Interviewer: The target is CysO-cysteine peptidase from Mycobacterium tuberculosis: MLLRKGTVYVLVIRADLVNAMVAHARRDHPDEACGVLAGPEGSDRPERHIPMTNAERSPTFYRLDSGEQLKVWRAMEDADEVPVVIYHSHTATEAYPSRTDVKLATEPDAHYVLVSTRDPHRHELRSYRIVDGAVTEEPVNVVEQY

The starting antibody Fv, numbered sequentially along each chain, is: VH: QVQLQESGPGLVKPSETLSLTCTVSGFSISGKEWHWVRQAPGKGLEWLGVISGSGPTAYNTPFTSRLTISVDTSKNQFSLKLSSVTAADTAVYYCARLGPYKKQHWGQGTLVTVSS VL: EIVLTQSPDFQSVTPKEKVTITCRASQSVGNDLHWYQQKPDQSPKLLIKHATELASGIPSRFSGSGSGTDFTLTINSLEAEDAATYYCQQRYSLLYTFGQGTKLEIK

Predicted complex (target, then binder):
Amino acid sequence: MLLRKGTVYVLVIRADLVNAMVAHARRDHPDEACGVLAGPEGSDRPERHIPMTNAERSPTFYRLDSGEQLKVWRAMEDADEVPVVIYHSHTATEAYPSRTDVKLATEPDAHYVLVSTRDPHRHELRSYRIVDGAVTEEPVNVVEQY
Amino acid sequence: QVQLQESGPGLVKPSETLSLTCTVSGFSISGKEWHWVRQAPGKGLEWLGVISGSGPTAYNTPFTSRLTISVDTSKNQFSLKLSSVTAADTAVYYCARLGPYKKQHWGQGTLVTVSS
Amino acid sequence: EIVLTQSPDFQSVTPKEKVTITCRASQSVGNDLHWYQQKPDQSPKLLIKHATELASGIPSRFSGSGSGTDFTLTINSLEAEDAATYYCQQRYSLLYTFGQGTKLEIK
């Protein structure tokens, strides 16, 4: 794990959660999949997978259903949880956030995970911090347990 | 200590836009829901709408054409704009965090008067 | 829209007596019905959550009951400081609504 002066950017994530995101992305291919991994407020450890509906049903971008998003965020808030990871998939391009993805990234404390399903035999998964329009890639450290 | 503070003009002319900002201190606005509620003098509470820190909004039905709620995470603020106001929009406006139920947080309220 | 109708609109009560306030929803809200107290010139304060659960720091003389469409707030042995307006609120819908309020005065 690479440490930087004054700031550590890393996603530490259980393998079962990675597998859940990838499985969701593969299942929805060729449409973009999206969802959230919830965890306790103040924690940087995702605990619970919440797959969500891509309101666009599109292979080229995603949009969360506004009603579903409000319900999911309310349920997390009621459980003292936050969205630790916000993820979506790309079906034809690399695992890097598009200009539109960056503009729509409104949770600066979350890890933004992209899963590319462009290769049918190998997934590409990367994590980013998106703060005030600035994108920073971070290492993904996959563990069996926290 | 978490605090919510409303700010904005206390007097707005009819047909203009009422604009208020809620500044949140001691607490990150991200990942949470933020509400506007108003109360006309001598009347009951009226829920106006909500914004998630991630952007989605929901507005009370009578306000869908006139109300905009927005969030600015860099300033830890959320805002209300109500267009085409009339005297009926005179009220005390509250910003609030209504969940989680263990601790709700309300601003002190700010009176906005709509008058010529 | 889910309309909440409270009864009564106004009640004047002697200290130490029991007070009952009702809230009827225009459709079922399950247990997503909550009660607030608002004293003059103050912000509202949560009393009861999820129809029956006392909020933190609220005296045990307050209680809530009901589910679905019919709900009751009860104050046993009323205190002078309980003079306030009481509102029910539903969170079942994405669009929250409040009841019209019940003003409670002490004789």
């Amino acid at each position: 794990m690479l440490l930087r002066k004054g700031t550590v950017y890393v996603l530490v994530i259980r393998a079962d959660l990675v597998n859940a995101m990838v499985a969701h992305a593969r299942r929805d291919h060729p449409d973009e999949a999206c969802g959230v991994l919830a965890g306790p407020e103040g924690s940087d450890r995702p605990e619970r997978h919440i797959p969500m509906t891509n309101a666009e049903r599109s292979p080229t971008f995603y949009r969360l259903d506004s009603g579903e998003q409000l319900k999911v965020w309310r349920a997390m808030e009621d459980a003292d949880e936050v969205p630790v990871v916000i993820y979506h998939s790309h079906t034809a391009t690399e695992a890097y956030p598009s200009r539109t993805d960056v503009k729509l990234a409104t949770e600066p404390d979350a890890h933004y995970v992209l899963v590319s399903t462009r290769d049918p035999h190998r997934h590409e998964l990367r994590s980013y911090r998106i703060v005030d329009g600035a994108v920073t890639e971070e290492p993904v450290n996959v563990v069996e347990q926290y | 200590q978490v605090q919510l503070q409303e700010s904005g003009p206390g007097l707005v002319k009819p047909s203009e836009t009422l604009s208020l900002t809620c500044t949140v201190s001691g607490f990150s606005i991200s990942g949470k829901e933020w509400h506007w509620v108003r109360q006309a003098p001598g009347k009951g509470l009226e829920w106006l709408g909500v914004i998630s820190g991630s952007g989605p909004t929901a507005y009370n039905t009578p306000f869908t054409s006139r109300l905009t709620i927005s969030v600015d995470t860099s300033k830890n603020q959320f805002s209300l704009k109500l267009s085409s106001v009339t005297a009926a929009d005179t009220a005390v406006y509250y910003c609030a965090r209504l969940g989680p139920y263990k601790k709700q947080h309300w601003g002190q309220g700010t009176l906005v008067t709509v008058s010529s | 829209e889910i309309v909440l109708t409270q009864s009564p609109d106004f009640q004047s009560v002697t200290p130490k007596e029991k007070v009952t306030i009702t809230c009827r929803a225009s459709q079922s809200v399950g247990n997503d019905l909550h009660w607030y107290q608002q004293k003059p010139d103050q912000s509202p304060k949560l009393l009861i959550k999820h129809a029956t659960e006392l909020a933190s720091g609220i005296p045990s003389r307050f209680s809530g009951s009901g589910s679905g469409t019919d709900f009751t707030l009860t104050i046993n042995s009323l205190e002078a400081e309980d003079a306030a307006t009481y509102y029910c609120q539903q969170r079942y819908s994405l669009l929250y609504t409040f009841g019209q309020g019940t003003k409670l005065e002490i004789k």

Designer: All structures and binding changes here are computed predictions, not measurements.

Interviewer: What does histidine in place of heavy Ser54 do?

Designer: Predicted binding is about the same. In CDR-H2, serine hydrogen-bonds to target Gln69, makes backbone hydrogen bonds with Thr106 and Glu107, and touches Trp73. Histidine only rests against Thr106, though new contacts elsewhere may compensate. The starting design remains the parent, the one we build on.

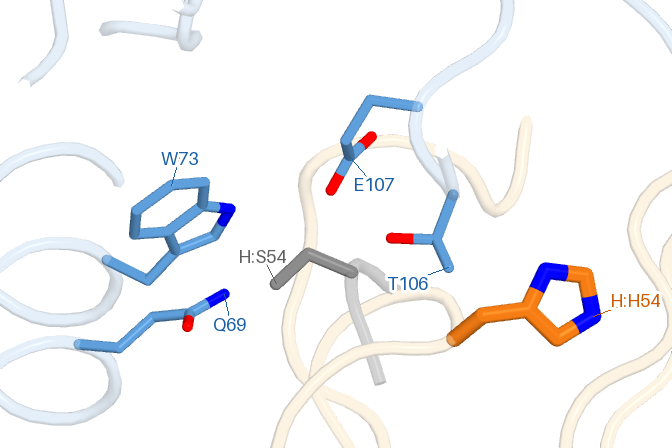
Histidine in place of heavy Ser54, with the old side chain gray, the new one orange, and target Gln69, Trp73, Thr106 and Glu107 blue. In every panel, a dashed line is a polar contact in that particular model; the text follows the consensus of the predictions, so the two can differ.

Interviewer: And asparagine in place of heavy Ser28?

Designer: Computed binding hardly moves, so serine stays. This CDR-H1 serine hydrogen-bonds to target Asp109. Asparagine cannot be placed reliably, leaving its contacts uncertain.

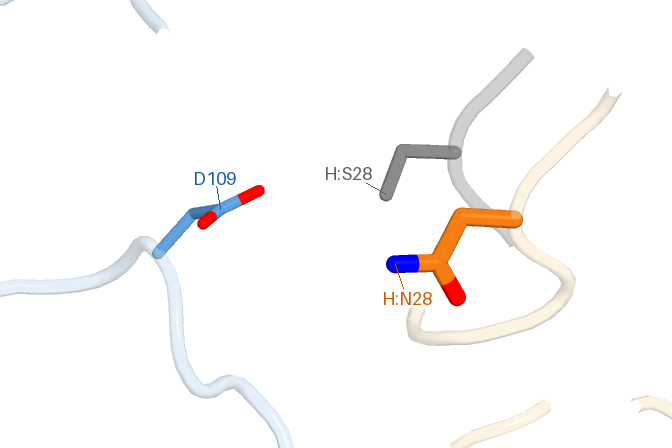
Asparagine in place of heavy Ser28, with target Asp109.

Interviewer: What about asparagine in place of heavy Lys32?

Designer: It is predicted to weaken binding and is dropped. The CDR-H1 lysine forms a salt bridge with target Glu41 and lies against Glu77. A shorter, neutral side chain may suit these acidic neighbors less well, but asparagine's position is too uncertain to confirm that.

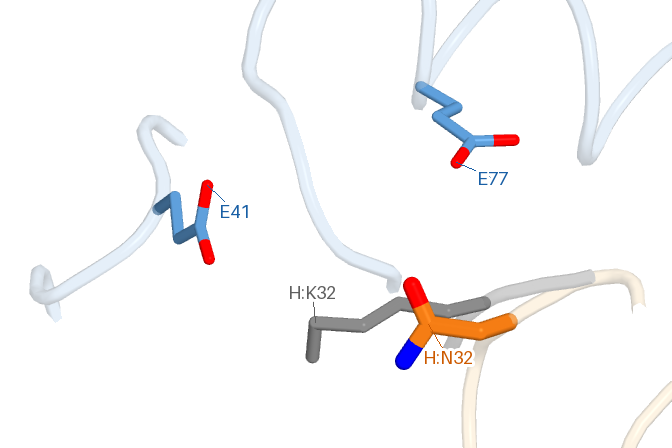
Asparagine in place of heavy Lys32, with target Glu41 and Glu77.

Interviewer: How does glutamate in place of light Arg91 fare?

Designer: Predicted binding is similar, and arginine stays. In CDR-L3, arginine pairs with target Asp78 but sits near the positive Arg74. Glutamate instead puts a negative charge beside Asp78, so each has a like-charged neighbor. The heavy Lys32 bridge to target Glu41 also disappears, without evident cost.

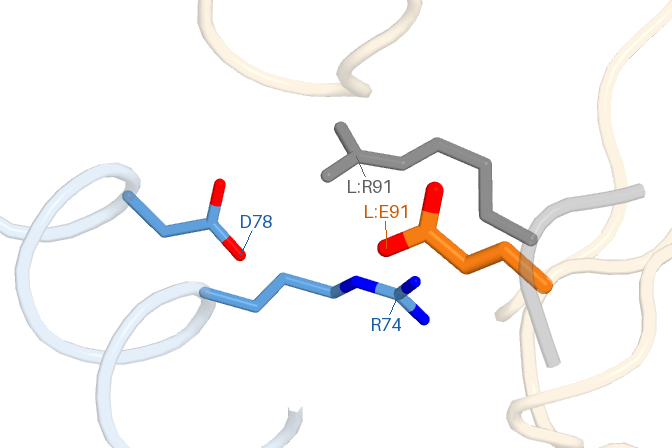
Glutamate in place of light Arg91, with target Arg74 and Asp78.

Interviewer: And leucine in place of heavy Glu33?

Designer: Predicted binding is far stronger. The CDR-H1 glutamate forms a salt bridge with target Arg74, but lies close to the negative Glu77. Leucine keeps the backbone hydrogen bond to Glu77 and fits against Trp73 and Arg74. Relief of repulsion and added nonpolar contact probably outweigh the lost bridge. This design becomes the parent.

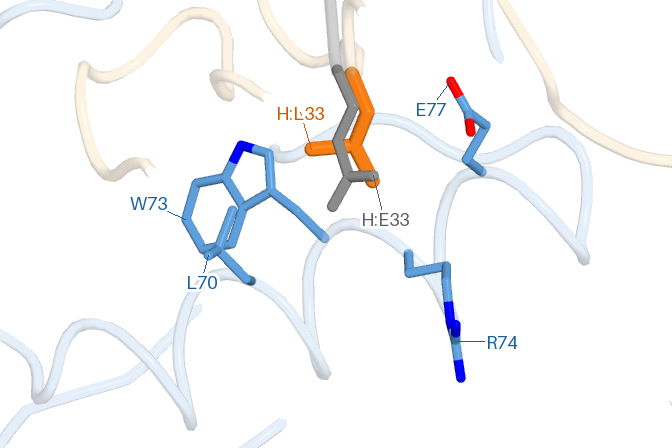
Leucine in place of heavy Glu33, with target Leu70, Trp73, Arg74 and Glu77.

Interviewer: What about isoleucine in place of heavy Gly53, with methionine in place of heavy Thr57?

Designer: Computed binding goes down, so neither is kept. Both CDR-H2 positions go from grazing the target to fuller contact, isoleucine with its Thr106 and Glu107, methionine with its Gln69 and Leu70. However, heavy Leu33 and Ser54 lose backbone hydrogen bonds to target Glu77 and Thr106, respectively. The added bulk may shift the loops, but neither substitution can be blamed alone.

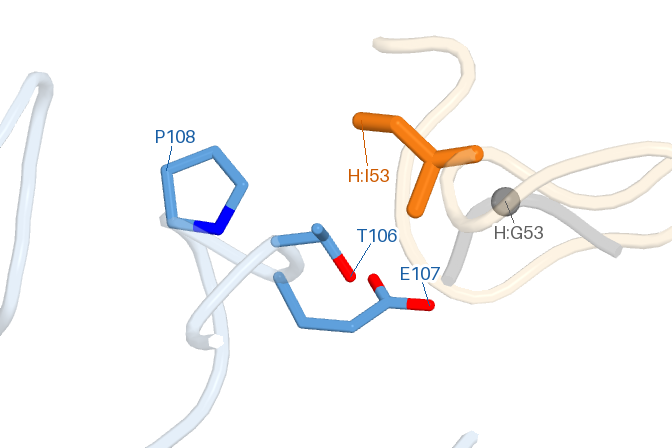
Isoleucine in place of heavy Gly53, with target Thr106, Glu107 and Pro108.

Interviewer: Isoleucine in place of heavy Ser30, plus histidine in place of heavy Ala58?

Designer: Predicted binding holds level, and the parent stands. Position 30 trades contact with target Asp109 for Pro108, while histidine, like alanine, only brushes target Leu70. Hydrogen bonds gained at heavy Ser54 may offset those lost in CDR-H1.

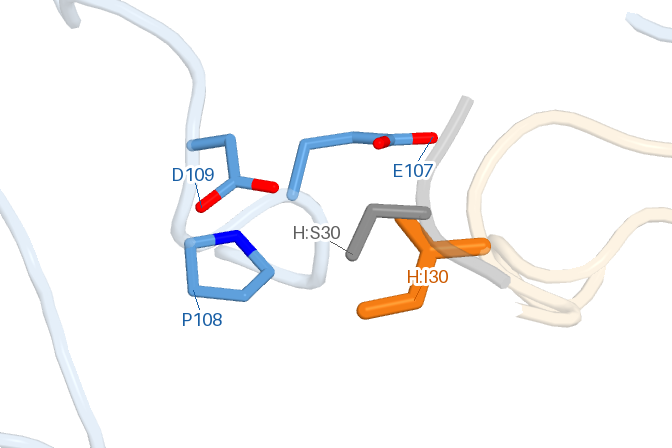
Isoleucine in place of heavy Ser30, with target Glu107, Pro108 and Asp109.

Interviewer: And histidine in place of heavy Arg97, with arginine in place of heavy Tyr101?

Designer: Computed binding is essentially unchanged. In CDR-H3, position 97 exchanges its salt bridge with target Glu77 for a hydrogen bond and close contact. Position 101, previously at the fringe, gains a bridge to target Asp80. The effects may cancel, and neither substitution is kept.

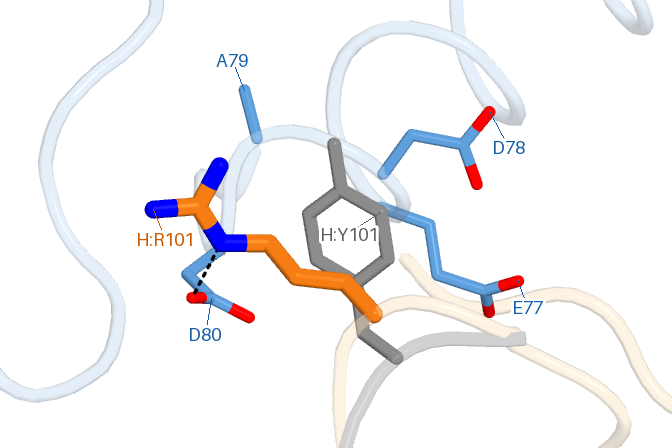
Arginine in place of heavy Tyr101, with target Glu77, Asp78, Ala79 and Asp80.

Interviewer: What does proline in place of heavy Gly99 do?

Designer: It makes little difference to predicted binding. Proline brings this CDR-H3 position into fuller contact with target Glu77, but other contacts go, including that of heavy Leu33 with target Trp73. Glycine stays.

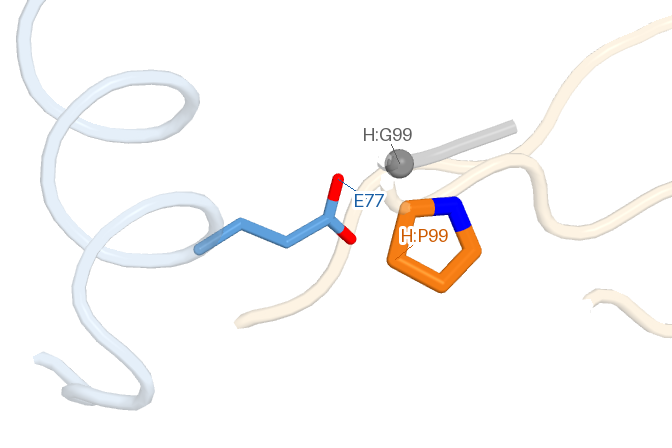
Proline in place of heavy Gly99, with target Glu77.

Interviewer: How about leucine in place of heavy Ser52, with arginine in place of heavy Tyr101?

Designer: The pair is predicted to strengthen binding slightly. Both old side chains only skim the target. In CDR-H2, leucine settles against target Gln69 and Trp73. Arginine bridges to target Asp80 and hydrogen-bonds to the Asp78 backbone. Covering an aromatic ring and matching an acidic patch could both help, but neither substitution is tested alone. This design is the new parent.

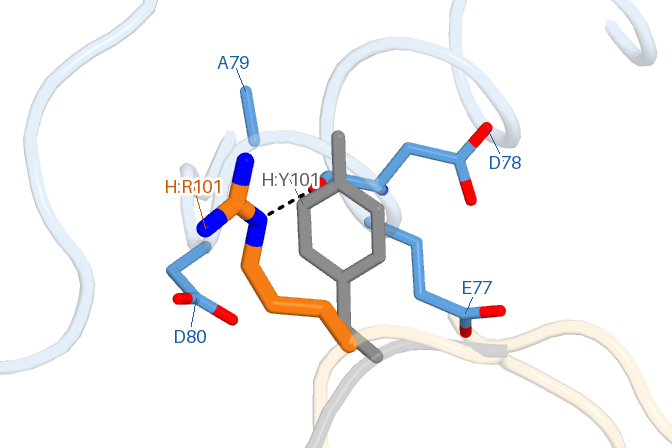
Arginine in place of heavy Tyr101, with target Glu77, Asp78, Ala79 and Asp80.

Interviewer: Arginine in place of light Leu95, plus glutamate in place of light Tyr96?

Designer: Predicted binding stays about level, so neither is kept. In CDR-L3, position 95 has no lasting target contact either way. Glutamate forms a salt bridge with target Arg74, which tyrosine only grazes, but the cost of stripping water from the charges may offset it.

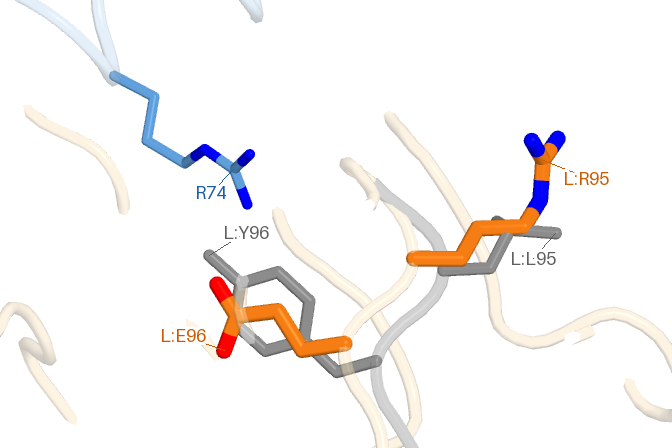
Arginine in place of light Leu95 and glutamate in place of light Tyr96, with target Arg74.

Interviewer: And tryptophan in place of light Leu94?

Designer: Computed binding is much the same. Leucine lies along the target helix at Leu70, Lys71 and Arg74, whereas tryptophan covers Gly67 and Leu70. The larger ring seems to shift the contact without improving it, and leucine stays.

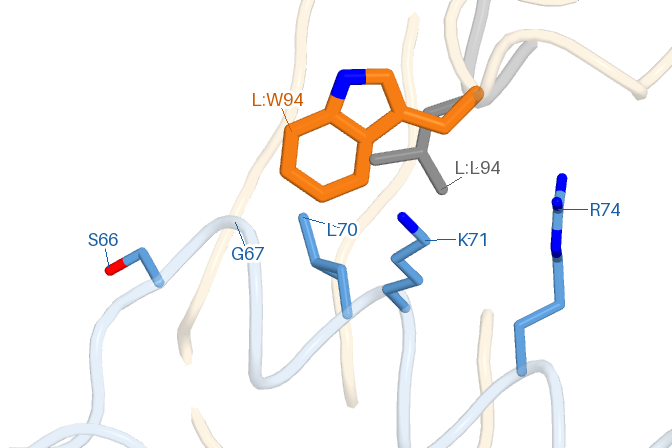
Tryptophan in place of light Leu94, with target Gly67, Leu70, Lys71 and Arg74.

Interviewer: What about asparagine in place of heavy Pro56, with leucine in place of light Tyr96?

Designer: Predicted binding is weaker, and both are dropped. Proline rests on target Ser66, Gln69 and Leu70. Asparagine keeps the Leu70 contact and hydrogen-bonds to Gln69, but leaves Ser66. Light position 96 remains marginal against target Arg74. Heavy Leu33 loses its contact with target Trp73 and its backbone bond to Glu77, which may matter, though the two substitutions' effects cannot be separated.

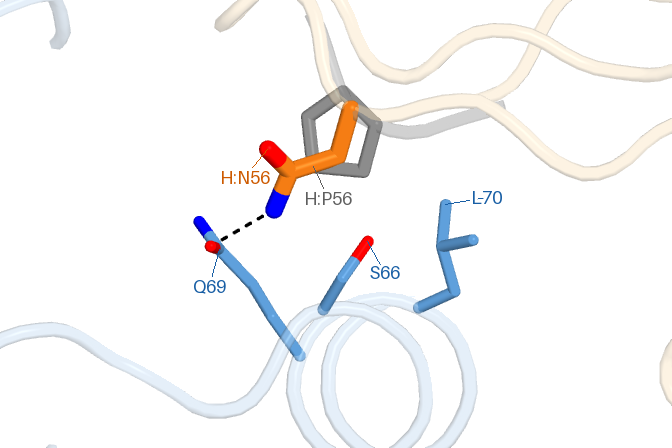
Asparagine in place of heavy Pro56, with target Ser66, Gln69 and Leu70.

Interviewer: How does tyrosine in place of heavy Gly31 fare?

Designer: Computed binding scarcely changes. Tyrosine presses against target Trp73 and Glu107, which glycine hardly reaches, and hydrogen-bonds to Thr106. Losses may balance this, including the heavy Leu33 backbone bond to target Glu77 and the heavy Lys102 bridge to target Glu41. Glycine stays.

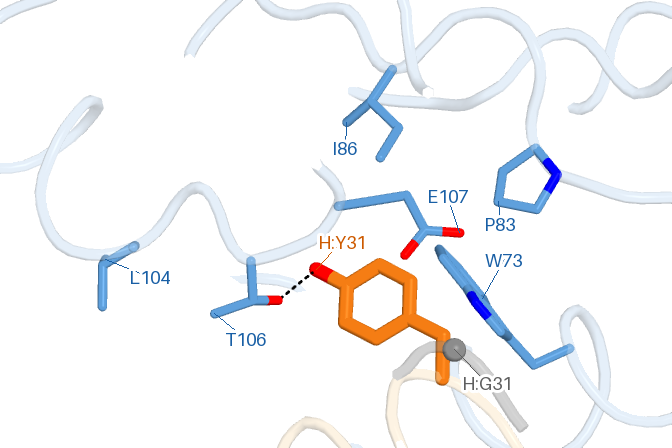
Tyrosine in place of heavy Gly31, with target Trp73, Thr106 and Glu107.

Interviewer: And asparagine in place of heavy Phe27?

Designer: Predicted binding is comparable, and the parent stands. Phenylalanine only brushes target Glu41 and asparagine makes no consistent contact, so little seems to depend on this position.

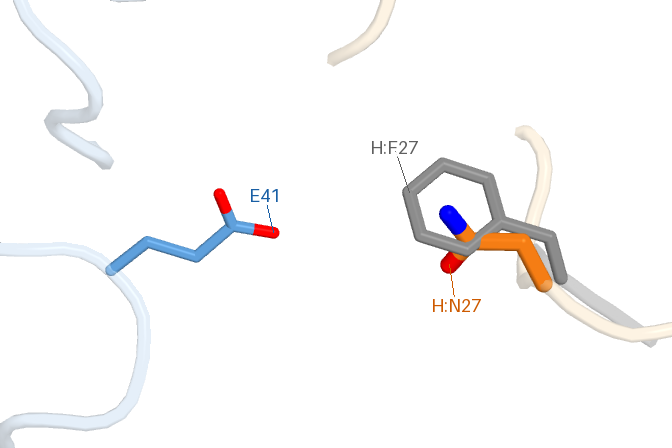
Asparagine in place of heavy Phe27, with target Glu41.

Interviewer: What does leucine in place of heavy Pro100 do?

Designer: Computed binding goes up slightly, making this design the parent. Either residue at this CDR-H3 position makes only glancing contact with target Asp78, so the contacts do not explain the gain.

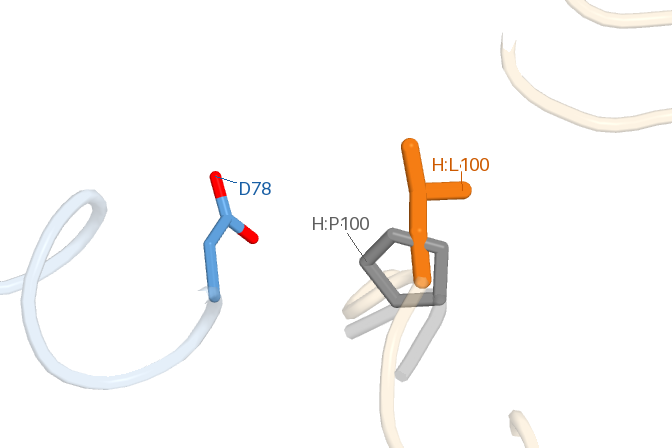
Leucine in place of heavy Pro100, with target Asp78.

Interviewer: Arginine in place of heavy Lys32, plus methionine in place of light Tyr96?

Designer: Predicted binding is about even, so neither is kept. In this parent, lysine merely skims target Glu77, while arginine bridges to Glu41. Methionine gives up the hydrogen bond tyrosine now makes to target Arg74, and heavy Leu33 loses contacts, possibly cancelling any benefit.

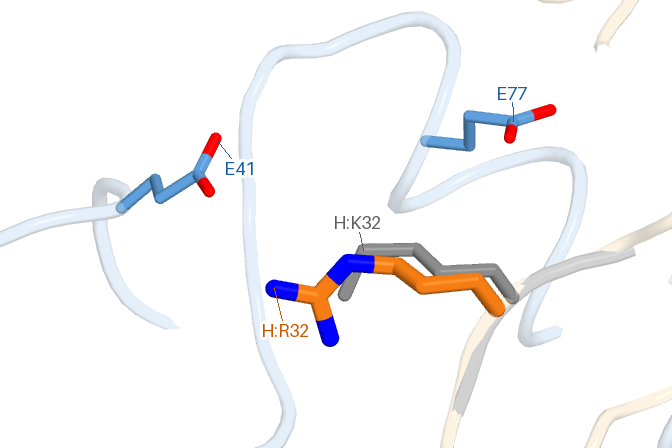
Arginine in place of heavy Lys32, with target Glu41 and Glu77.

Interviewer: How about leucine in place of heavy Val50?

Designer: Computed binding holds steady. The longer CDR-H2 side chain meets target Leu70 more fully, but heavy Leu33 loses its hold on target Glu77, perhaps an even trade. Valine stays.

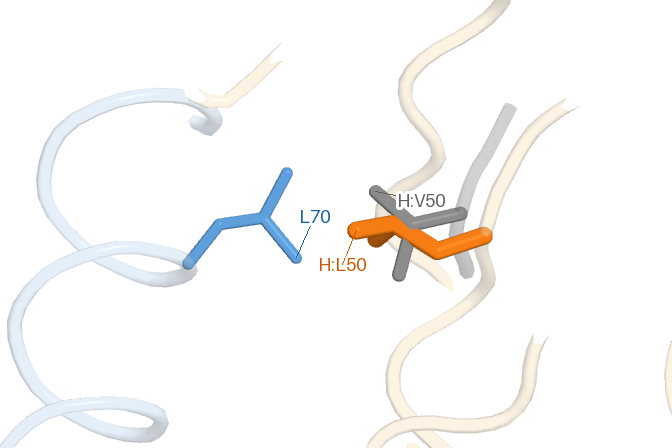
Leucine in place of heavy Val50, with target Leu70.

Interviewer: And glutamine in place of heavy Pro56?

Designer: Predicted binding is little changed, and proline stays. Glutamine preserves the contacts with target Ser66, Gln69 and Leu70 and adds a hydrogen bond to Gln69. Against that, heavy Leu33 parts from target Glu77, and heavy Arg101 loses its bridge to target Asp80.

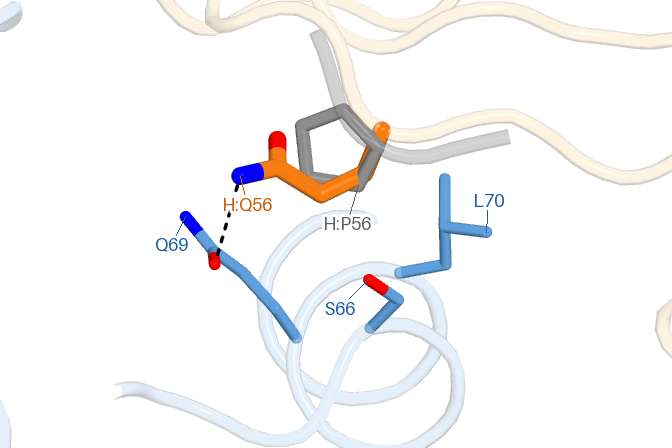
Glutamine in place of heavy Pro56, with target Ser66, Gln69 and Leu70.

Interviewer: Which design is best overall?

Designer: The current parent, whose heavy chain has leucine in place of Glu33, Ser52 and Pro100, and arginine in place of Tyr101. Its predicted binding is far stronger than the starting design's, and its interface is modelled with confidence.

Its sequence is: VH: QVQLQESGPGLVKPSETLSLTCTVSGFSISGKLWHWVRQAPGKGLEWLGVILGSGPTAYNTPFTSRLTISVDTSKNQFSLKLSSVTAADTAVYYCARLGLRKKQHWGQGTLVTVSS VL: EIVLTQSPDFQSVTPKEKVTITCRASQSVGNDLHWYQQKPDQSPKLLIKHATELASGIPSRFSGSGSGTDFTLTINSLEAEDAATYYCQQRYSLLYTFGQGTKLEIK

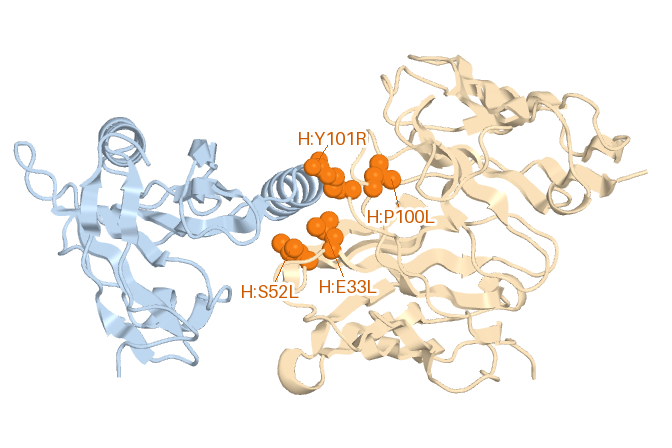
The whole final complex, with the target pale blue, the binder pale orange and the side chains that differ from the start as orange spheres.

Interviewer: What does this target want from a binder?

Designer: The predictions favor nonpolar contact along the target helix around Leu70 and Trp73, with positive charges facing the acidic residues nearby. The clearest preference is at heavy 33, for leucine over glutamate against target Trp73, Arg74 and Glu77. Heavy Leu52, heavy Pro56 and light Leu94 extend the cover along the helix, while heavy Ser54 touches the target loop at Thr106.

Among the polar contacts, heavy Arg101 pairs with target Asp80, heavy Lys102 with target Glu41, and light Arg91 with target Asp78, while light Tyr96 hydrogen-bonds to target Arg74. Heavy Leu52 and Arg101 are slightly favored as a pair, and heavy Leu100 for no clear reason.

The predictions argue against an acid at heavy 33, asparagine at heavy 32, the bulkier pair at heavy 53 and 57, and heavy Asn56 combined with light Leu96. An extra salt bridge or a larger side chain often brings no computed gain when contacts elsewhere give way, so judge each substitution across the whole interface.